Designing a minibinder against a VOC family protein from Algiphilus

Target sequence: MSGIGIDGVRQIAVTVSDLDRAVHFYADVLGMDLRFRNEKLAFFDCGTTRLLLALKGQDDADGIVLYFEVADIFTAVDTLRDSGIAIEKEPACLARMAGRAMWVSFFRDSEGALAALIAEHADDGGTDAPDAA

Starting binder, 92 residues: NKKPKKLVKNLEIDLEAPRKTLYTALYFLFERALKLESEEVFDEAIKKVKKVIKEFGKKKSPELAKDRLKIVKENAKDFKKDLKKKIKKMRQ

Predicted structure:
């Protein structure tokens, strides 16, 4: 696998069976910075990494999803594909607001675990046709 | 120059990504609105998210759209309550 330019782990998403217990552990025992919570989810900052704790739903898959930050998600996905990796979800805009867009793509790692690429792109006037030349 | 409708003009959101990814999208919108100290920007963003979900339901999957809309309605309320509190604290 050639390098795809991973800049770090931007987000870790963890499905938990007891959100209050998990929030207590990460906030009070580990001293992590709780940025938001409600009854079903919690977001923490840990340096530049965002931790999402999500209460397990009846039909949700268990586990941990690592979101690897890349500068150019389209190039990174192409590189993964050229290396023989099946892209489970092509890059799509997760959310866009106020001059910023966040893009996510999903693939499976060597163990079959779901993983993601994530990239924040500047929103140059709201067009997403960078290859229109 | 920070008019809410202009700031969320080209809102997109991926409704077919794994369910929990919607939480990340909502958090992104919350954090951007917080940085702008604007409840109205958040309201406009959520309004457009709901519109996109409804259109997706008509075109592709009513069942998935119903699930995503429930997630947005329930969690956006909590995000909005926290946004309001944080903006008030920042201005003190």

The site is mostly strand surface, where the target's hydrophobic F36, L41, F43, L94 and M97 sit among polar and charged residues such as Q11, N38, K89 and R96. The binder meets it with its second and fourth helices, a short strand and the first helix. All structures and binding effects here are computed, not observed. Mutations are always in the binder, and each variant is compared with its parent, the best design so far.

Does combining P18A, K20R, Y23N and Y27F sacrifice binding strength?

Result: Yes, predicted strength is sacrificed. A18, in a loop, loses proline's contact with target F106. In helix 2, R20 trades a hydrogen bond to target T15 for a salt bridge with target D59, N23 no longer reaches target A54, and F27 keeps tyrosine's partners. Lost hydrophobic packing may outweigh the new charge pair.

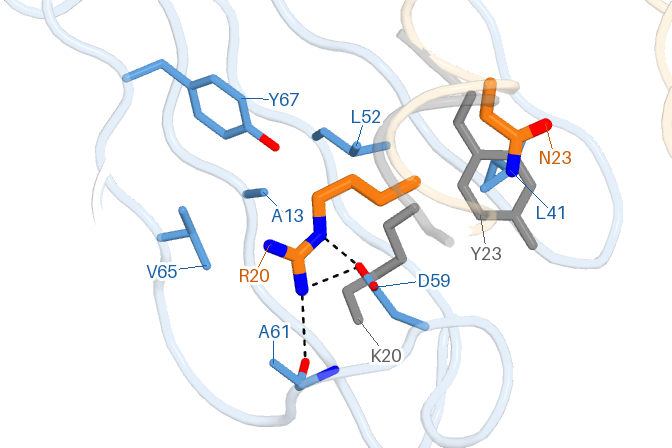
K20R and Y23N near target L41, L52 and D59, with old side chains gray, new ones orange and target residues blue. Dashes in these pictures mark polar contacts in a single prediction; the discussion ignores those that don't recur across predictions.

Would ordering L11W with D14E give me a better binder than I have now?

Result: No, an equivalent one by prediction. The large loop residue W11 reaches target D128 and P130, while the strand's E14 gives up the salt bridge to target K89 and rests on target L94. Helix 1 loses contacts, so gains and losses may cancel.

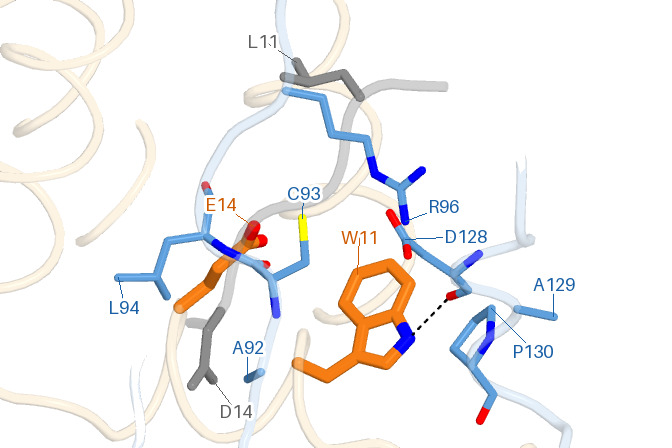
D14E and L11W with target L94, D128 and P130.

How would you characterise the impact of E12I and I13A on the bound state?

Result: The modelled bound state is about as stable. Isoleucine cannot keep E12's salt bridge to target R96, and neighbouring I13 only grazed the target before shortening. That bridge looks dispensable, though new ones elsewhere may compensate.

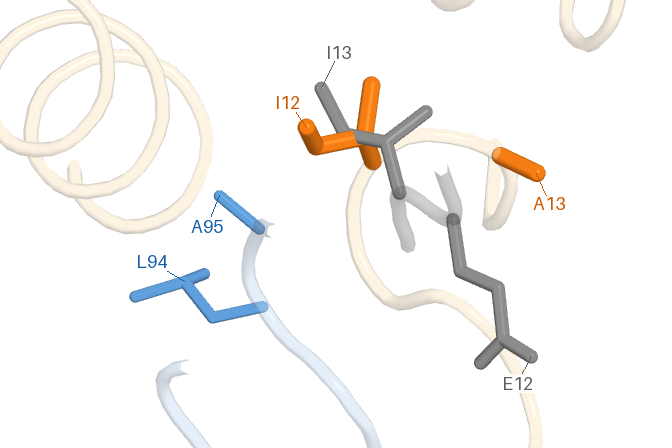
E12I and I13A beside target L94 and A95, with the old binder laid onto the new pose.

Is binding gained or reduced with T24A and K84E?

Result: Neither; predicted binding is about unchanged. In helix 2, alanine gives up T24's hydrogen bond to target Q11, suggesting the hydroxyl is optional. Position 84, in helix 4, has no lasting target contact with either charge.

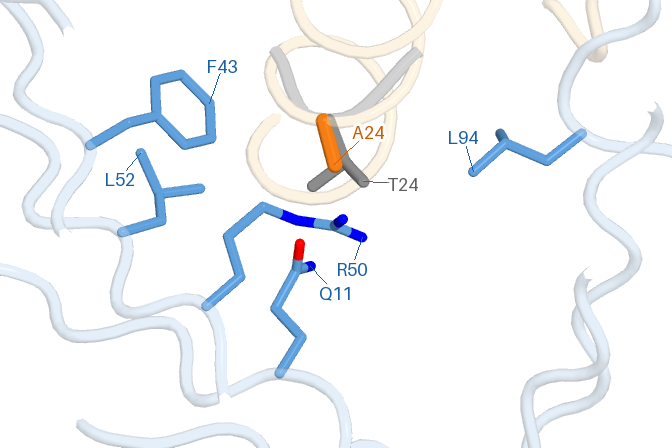
T24A with target Q11, F43 and L94.

Does the A33L, F79K variant hold on to the target more tightly?

Result: Seemingly not; its modelled grip loosens greatly. L33 adds packing against target M97, but in helix 4 lysine barely reaches target F36, where F79 rested. Replacing a ring with a charge beside that aromatic residue is the likelier cost.

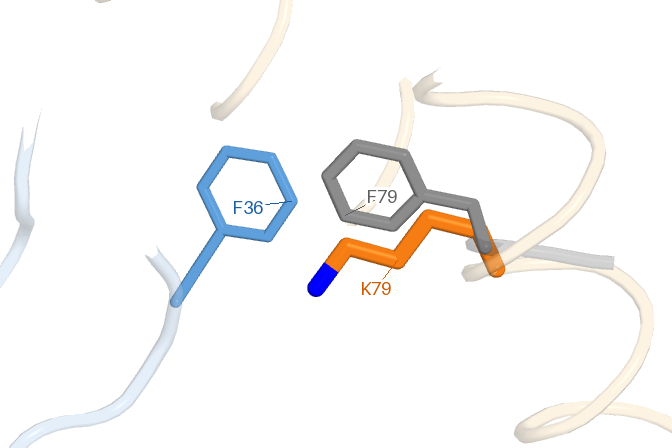
F79K beside target F36, with the old binder laid onto the new pose.

Is the D14E, L29R, R32Y, D82R variant worth synthesizing if my goal is tighter binding?

Result: No, it is predicted to bind far worse. The binder adopts a different pose, with E14 off the target. R29 puts a charge where leucine lay against target A95 and M97, and Y32 loses a hydrogen bond to the backbone of target A98. R82 leaves target F36 and approaches the like charge of target R35. New salt bridges from both arginines apparently cannot compensate.

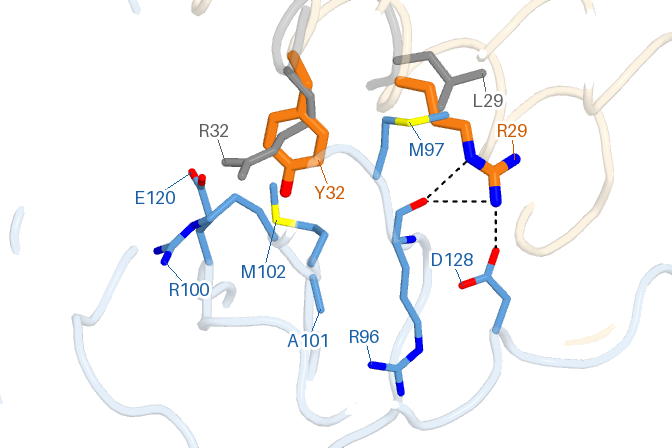
R32Y and L29R with target R96, M97 and R100, the old binder laid onto the new pose.

Do R19K, Y23F, Y27I and R32E together sacrifice binding strength?

Result: No, predicted strength is preserved. Along helix 2, K19 stays peripheral, F23 keeps target L41 and A54, and I27 keeps target F43 and R50. Neither tyrosine hydroxyl seems necessary. E32 exchanges a like charge near target R100 for one near target E120.

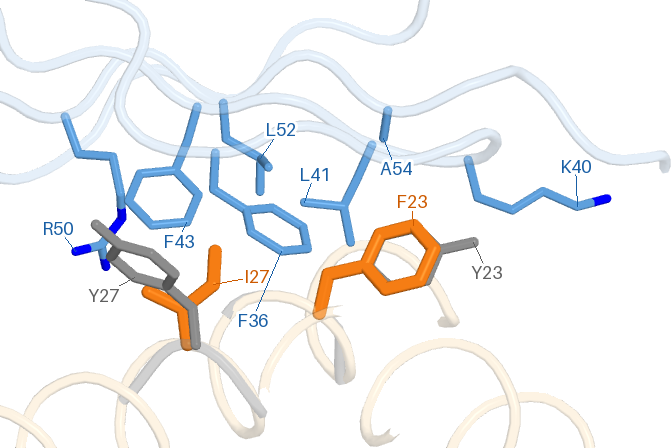
Y23F and Y27I with target L41, F43, R50 and A54.

Would ordering N75Q with F79I give me a better binder?

Result: No, a far worse one is predicted. The longer Q75 loses the hydrogen bond to target N38, and I79 makes no lasting contact where phenylalanine met target F36. Helix 4 may need more than hydrophobicity here, although the two mutations cannot be separated.

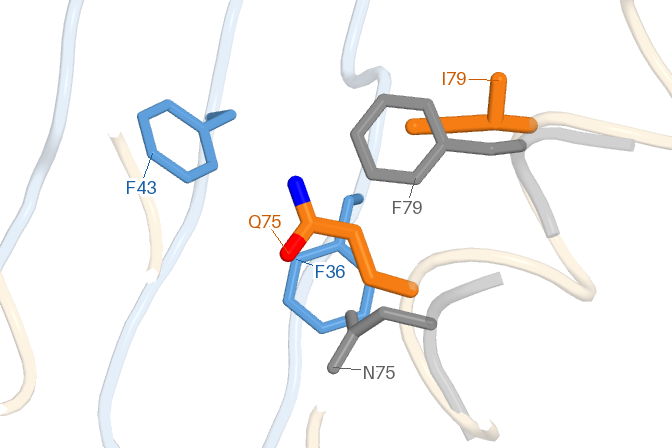
N75Q and F79I near target F36 and F43, with the old binder laid onto the new pose.

How do K20T and E31S affect the bound state?

Result: Its computed stability is essentially unaltered. T20 rests on target L52 instead of reaching target T15 and A54, and S31 loses only a glancing contact with target R35. Neither long, charged side chain of helix 2 appears essential.

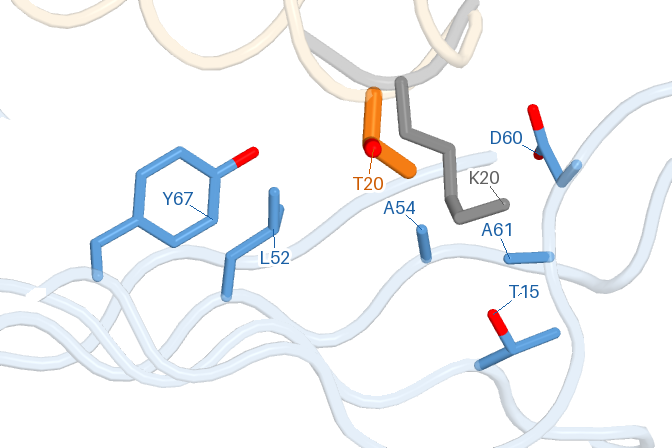
K20T with target T15, L52 and A54.

Is binding gained or reduced with L7E and T24A?

Result: Neither, according to the prediction. In helix 1, E7 loses leucine's packing on target A98 but keeps their backbone hydrogen bond, which needs no particular side chain. A24 again gives up the bond to target Q11 without evident cost.

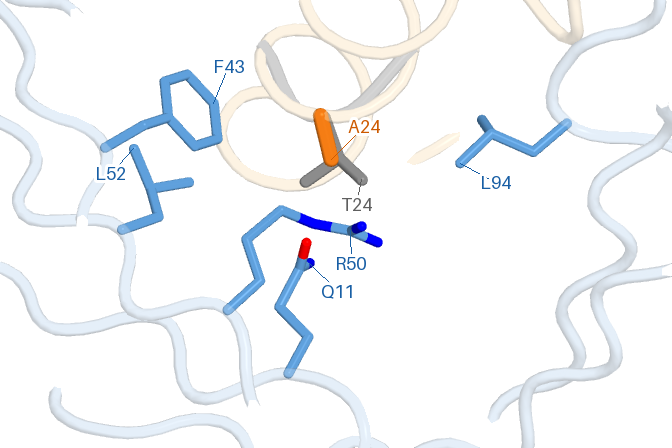
T24A beside target Q11, L52 and L94.

Does the D14M, Y23F, E31D, N75R variant hold on more tightly?

Result: Seemingly not; its predicted grip is far looser. The pose shifts, M14 cannot pair with target K89, F23 keeps only target L41, and D31 makes no lasting contact. R75 exchanges the hydrogen bond to target N38 for a salt bridge with target E39. Y23F was tolerated earlier, so suspicion falls more on the other mutations.

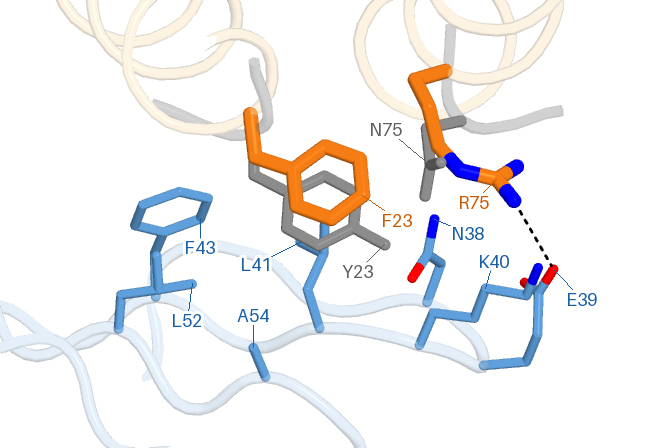
Y23F and N75R with target N38, E39 and L41.

Is the E16D, E31Q variant worth synthesizing for tighter binding?

Result: Yes, likely worth it, as predicted binding improves. Loop residue 16 grazes target K89 before and after, and Q31 drops a faint contact with target R35. Elsewhere, binder T21 gains a hydrogen bond to target Y67, but that also appeared in variants that did not improve, so the contacts leave the gain unexplained. This variant becomes the parent.

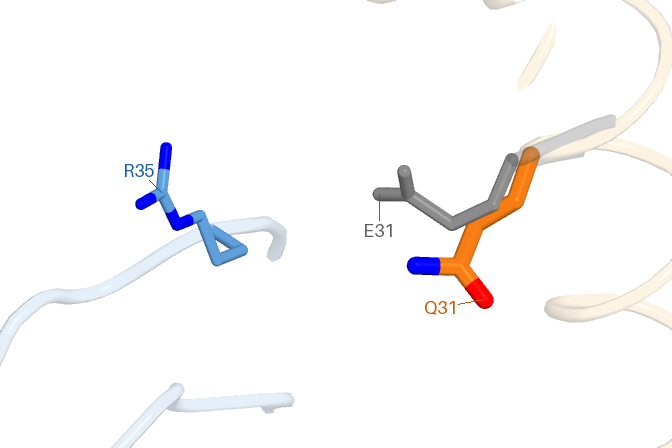
E31Q beside target R35.

Does pairing K2E with K35E sacrifice binding strength?

Result: Yes, computed strength falls. Near the binder's N-terminus, K2 formed a salt bridge with target D131, which glutamate cannot make. Position 35, in helix 2, has no lasting contact either way, making the charge reversal at 2 the likelier cause.

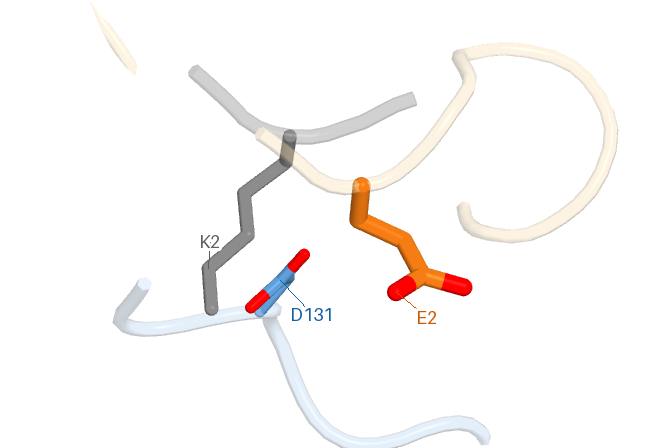
K2E beside target D131.

Would ordering N1S, T21A, F30Y and K35E together give me a better binder?

Result: Yes, a better one by prediction. A21 keeps target L94 but loses target F106 and the hydrogen bond to target Y67. Y30 just brushes target R35, while S1 and E35 stay off the target. A smaller residue at 21 may let helix 2 settle, but no single mutation can be credited. All four join the parent.

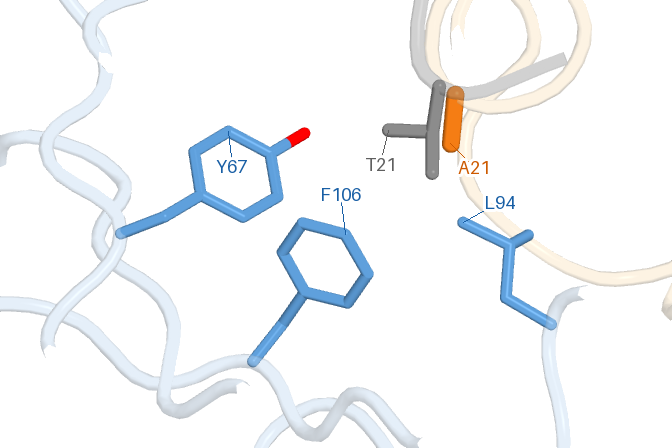
T21A with target Y67, L94 and F106.

What do N10E, T24H, Y27W and N75Q do to the bound state?

Result: It is greatly destabilised in the model. Loop position 10 remains marginal. H24 keeps the hydrogen bond to target Q11 but loses target L94 and M102, and W27 moves off target R50 toward target R35 and F36. Q75 retains its bond to target N38 this time. The larger rings may crowd the face of helix 2.

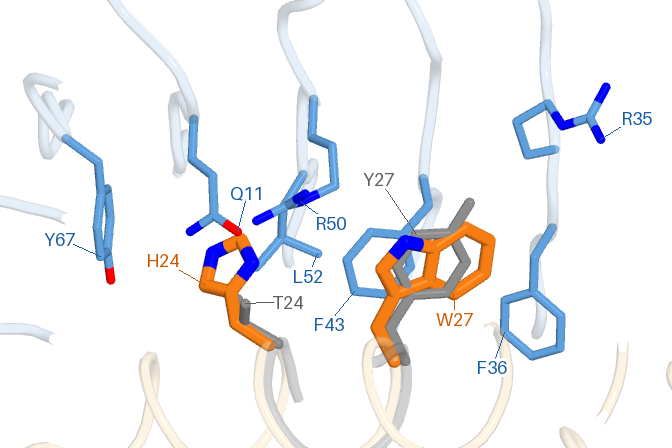
T24H and Y27W with target Q11, F36, F43 and R50.

Is binding gained or reduced with E12S and F28A?

Result: Neither; computed binding stays similar. S12 loses the salt bridge to target R96 but keeps their backbone hydrogen bond. A28 surrenders the ring's broad packing from target A95 to M102 at surprisingly little cost, perhaps offset by a new salt bridge between binder E35 and target R100.

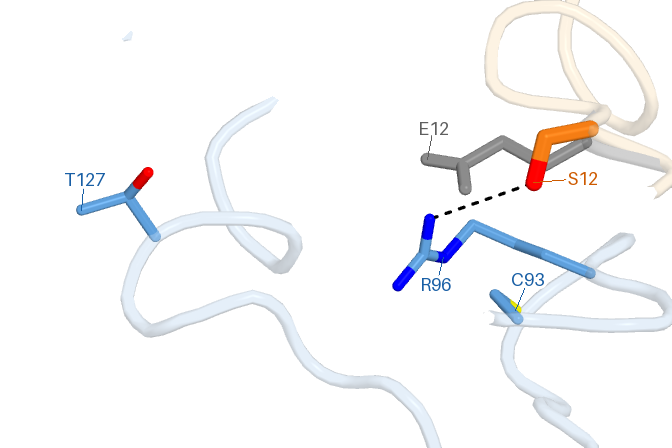
E12S with target C93 and R96.

Does the L7I, D14M, Y30V, D82S variant hold on more tightly?

Result: Seemingly not; its modelled grip loosens sharply. The pose shifts, and I7 loses the backbone bond to target A98. M14 loses both the salt bridge to target K89 and the backbone bond to target L94. V30 is off the target, while S82 still touches target F36. Disturbed backbone pairing along the binder's strand may explain the loss.

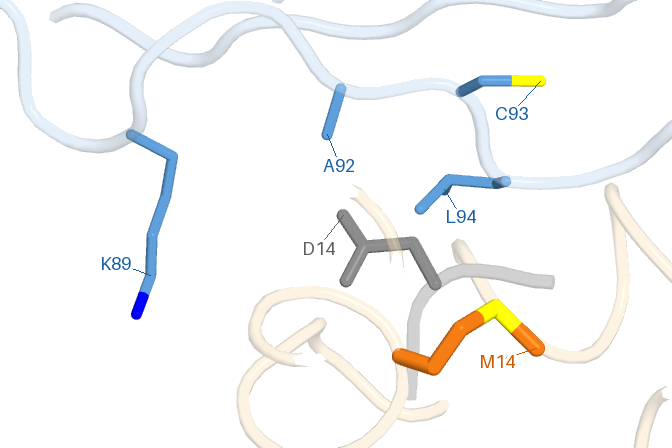
D14M with target K89, A92 and L94.

Is the D14Y, Y23I, F28Y, L29D variant worth synthesizing for tighter binding?

Result: No, it is expected to bind far worse. The pose shifts, Y14 loses the salt bridge to target K89, I23 loses target A54, and Y28 loses target R96, R100 and A101. D29 sets a charge against hydrophobic target M97, a plausible penalty among several.

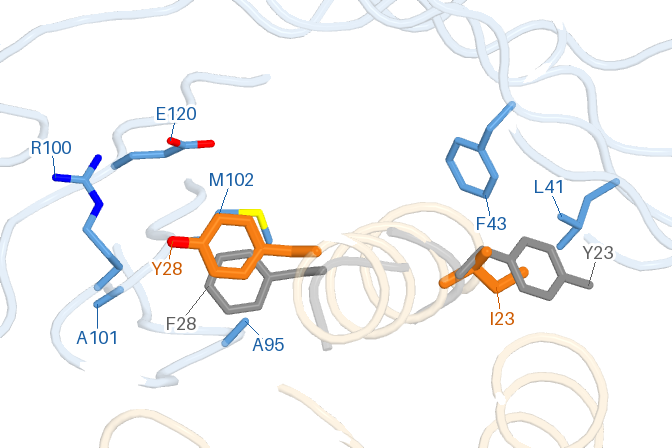
F28Y and Y23I with target L41, F43, A95 and M102.

The best design carries N1S, E16D, T21A, F30Y, E31Q and K35E, and is predicted to bind far better than the start.

Final binder: SKKPKKLVKNLEIDLDAPRKALYTALYFLYQRALELESEEVFDEAIKKVKKVIKEFGKKKSPELAKDRLKIVKENAKDFKKDLKKKIKKMRQ

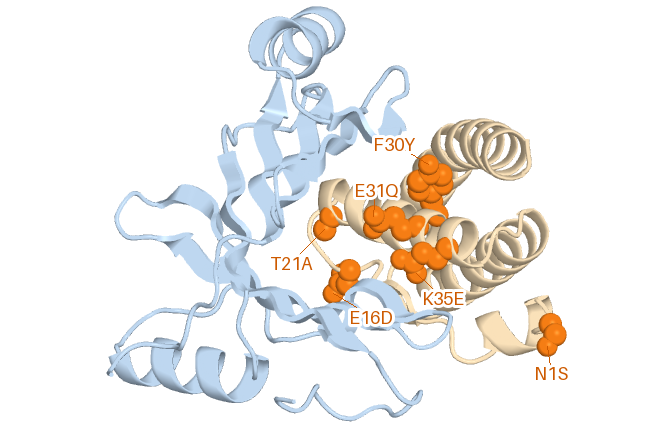
The final complex, with the target pale blue, the binder pale orange and side chains that differ from the start as orange spheres.

The predictions favor a largely hydrophobic face on helix 2: an aromatic residue at 23 for target L41 and A54, small residues at 21 and 24 near target L94, tyrosine or isoleucine at 27 for target F43, and leucine at 29 for target M97. On helix 4 they favor keeping F79 and D82 against target F36, and N75 beside target N38. The binder's strand pairs its backbone with target L94 and R96 and seems to prefer an acid at 14, while K2 is best kept positive.

The side chains at 12, 20 and 32 look more adaptable, and even F28 can shrink. The predictions argue against charges at 29 or 79, enlarging 24 and 27 together, and methionine or tyrosine at 14, though each of these was tested only alongside other mutations.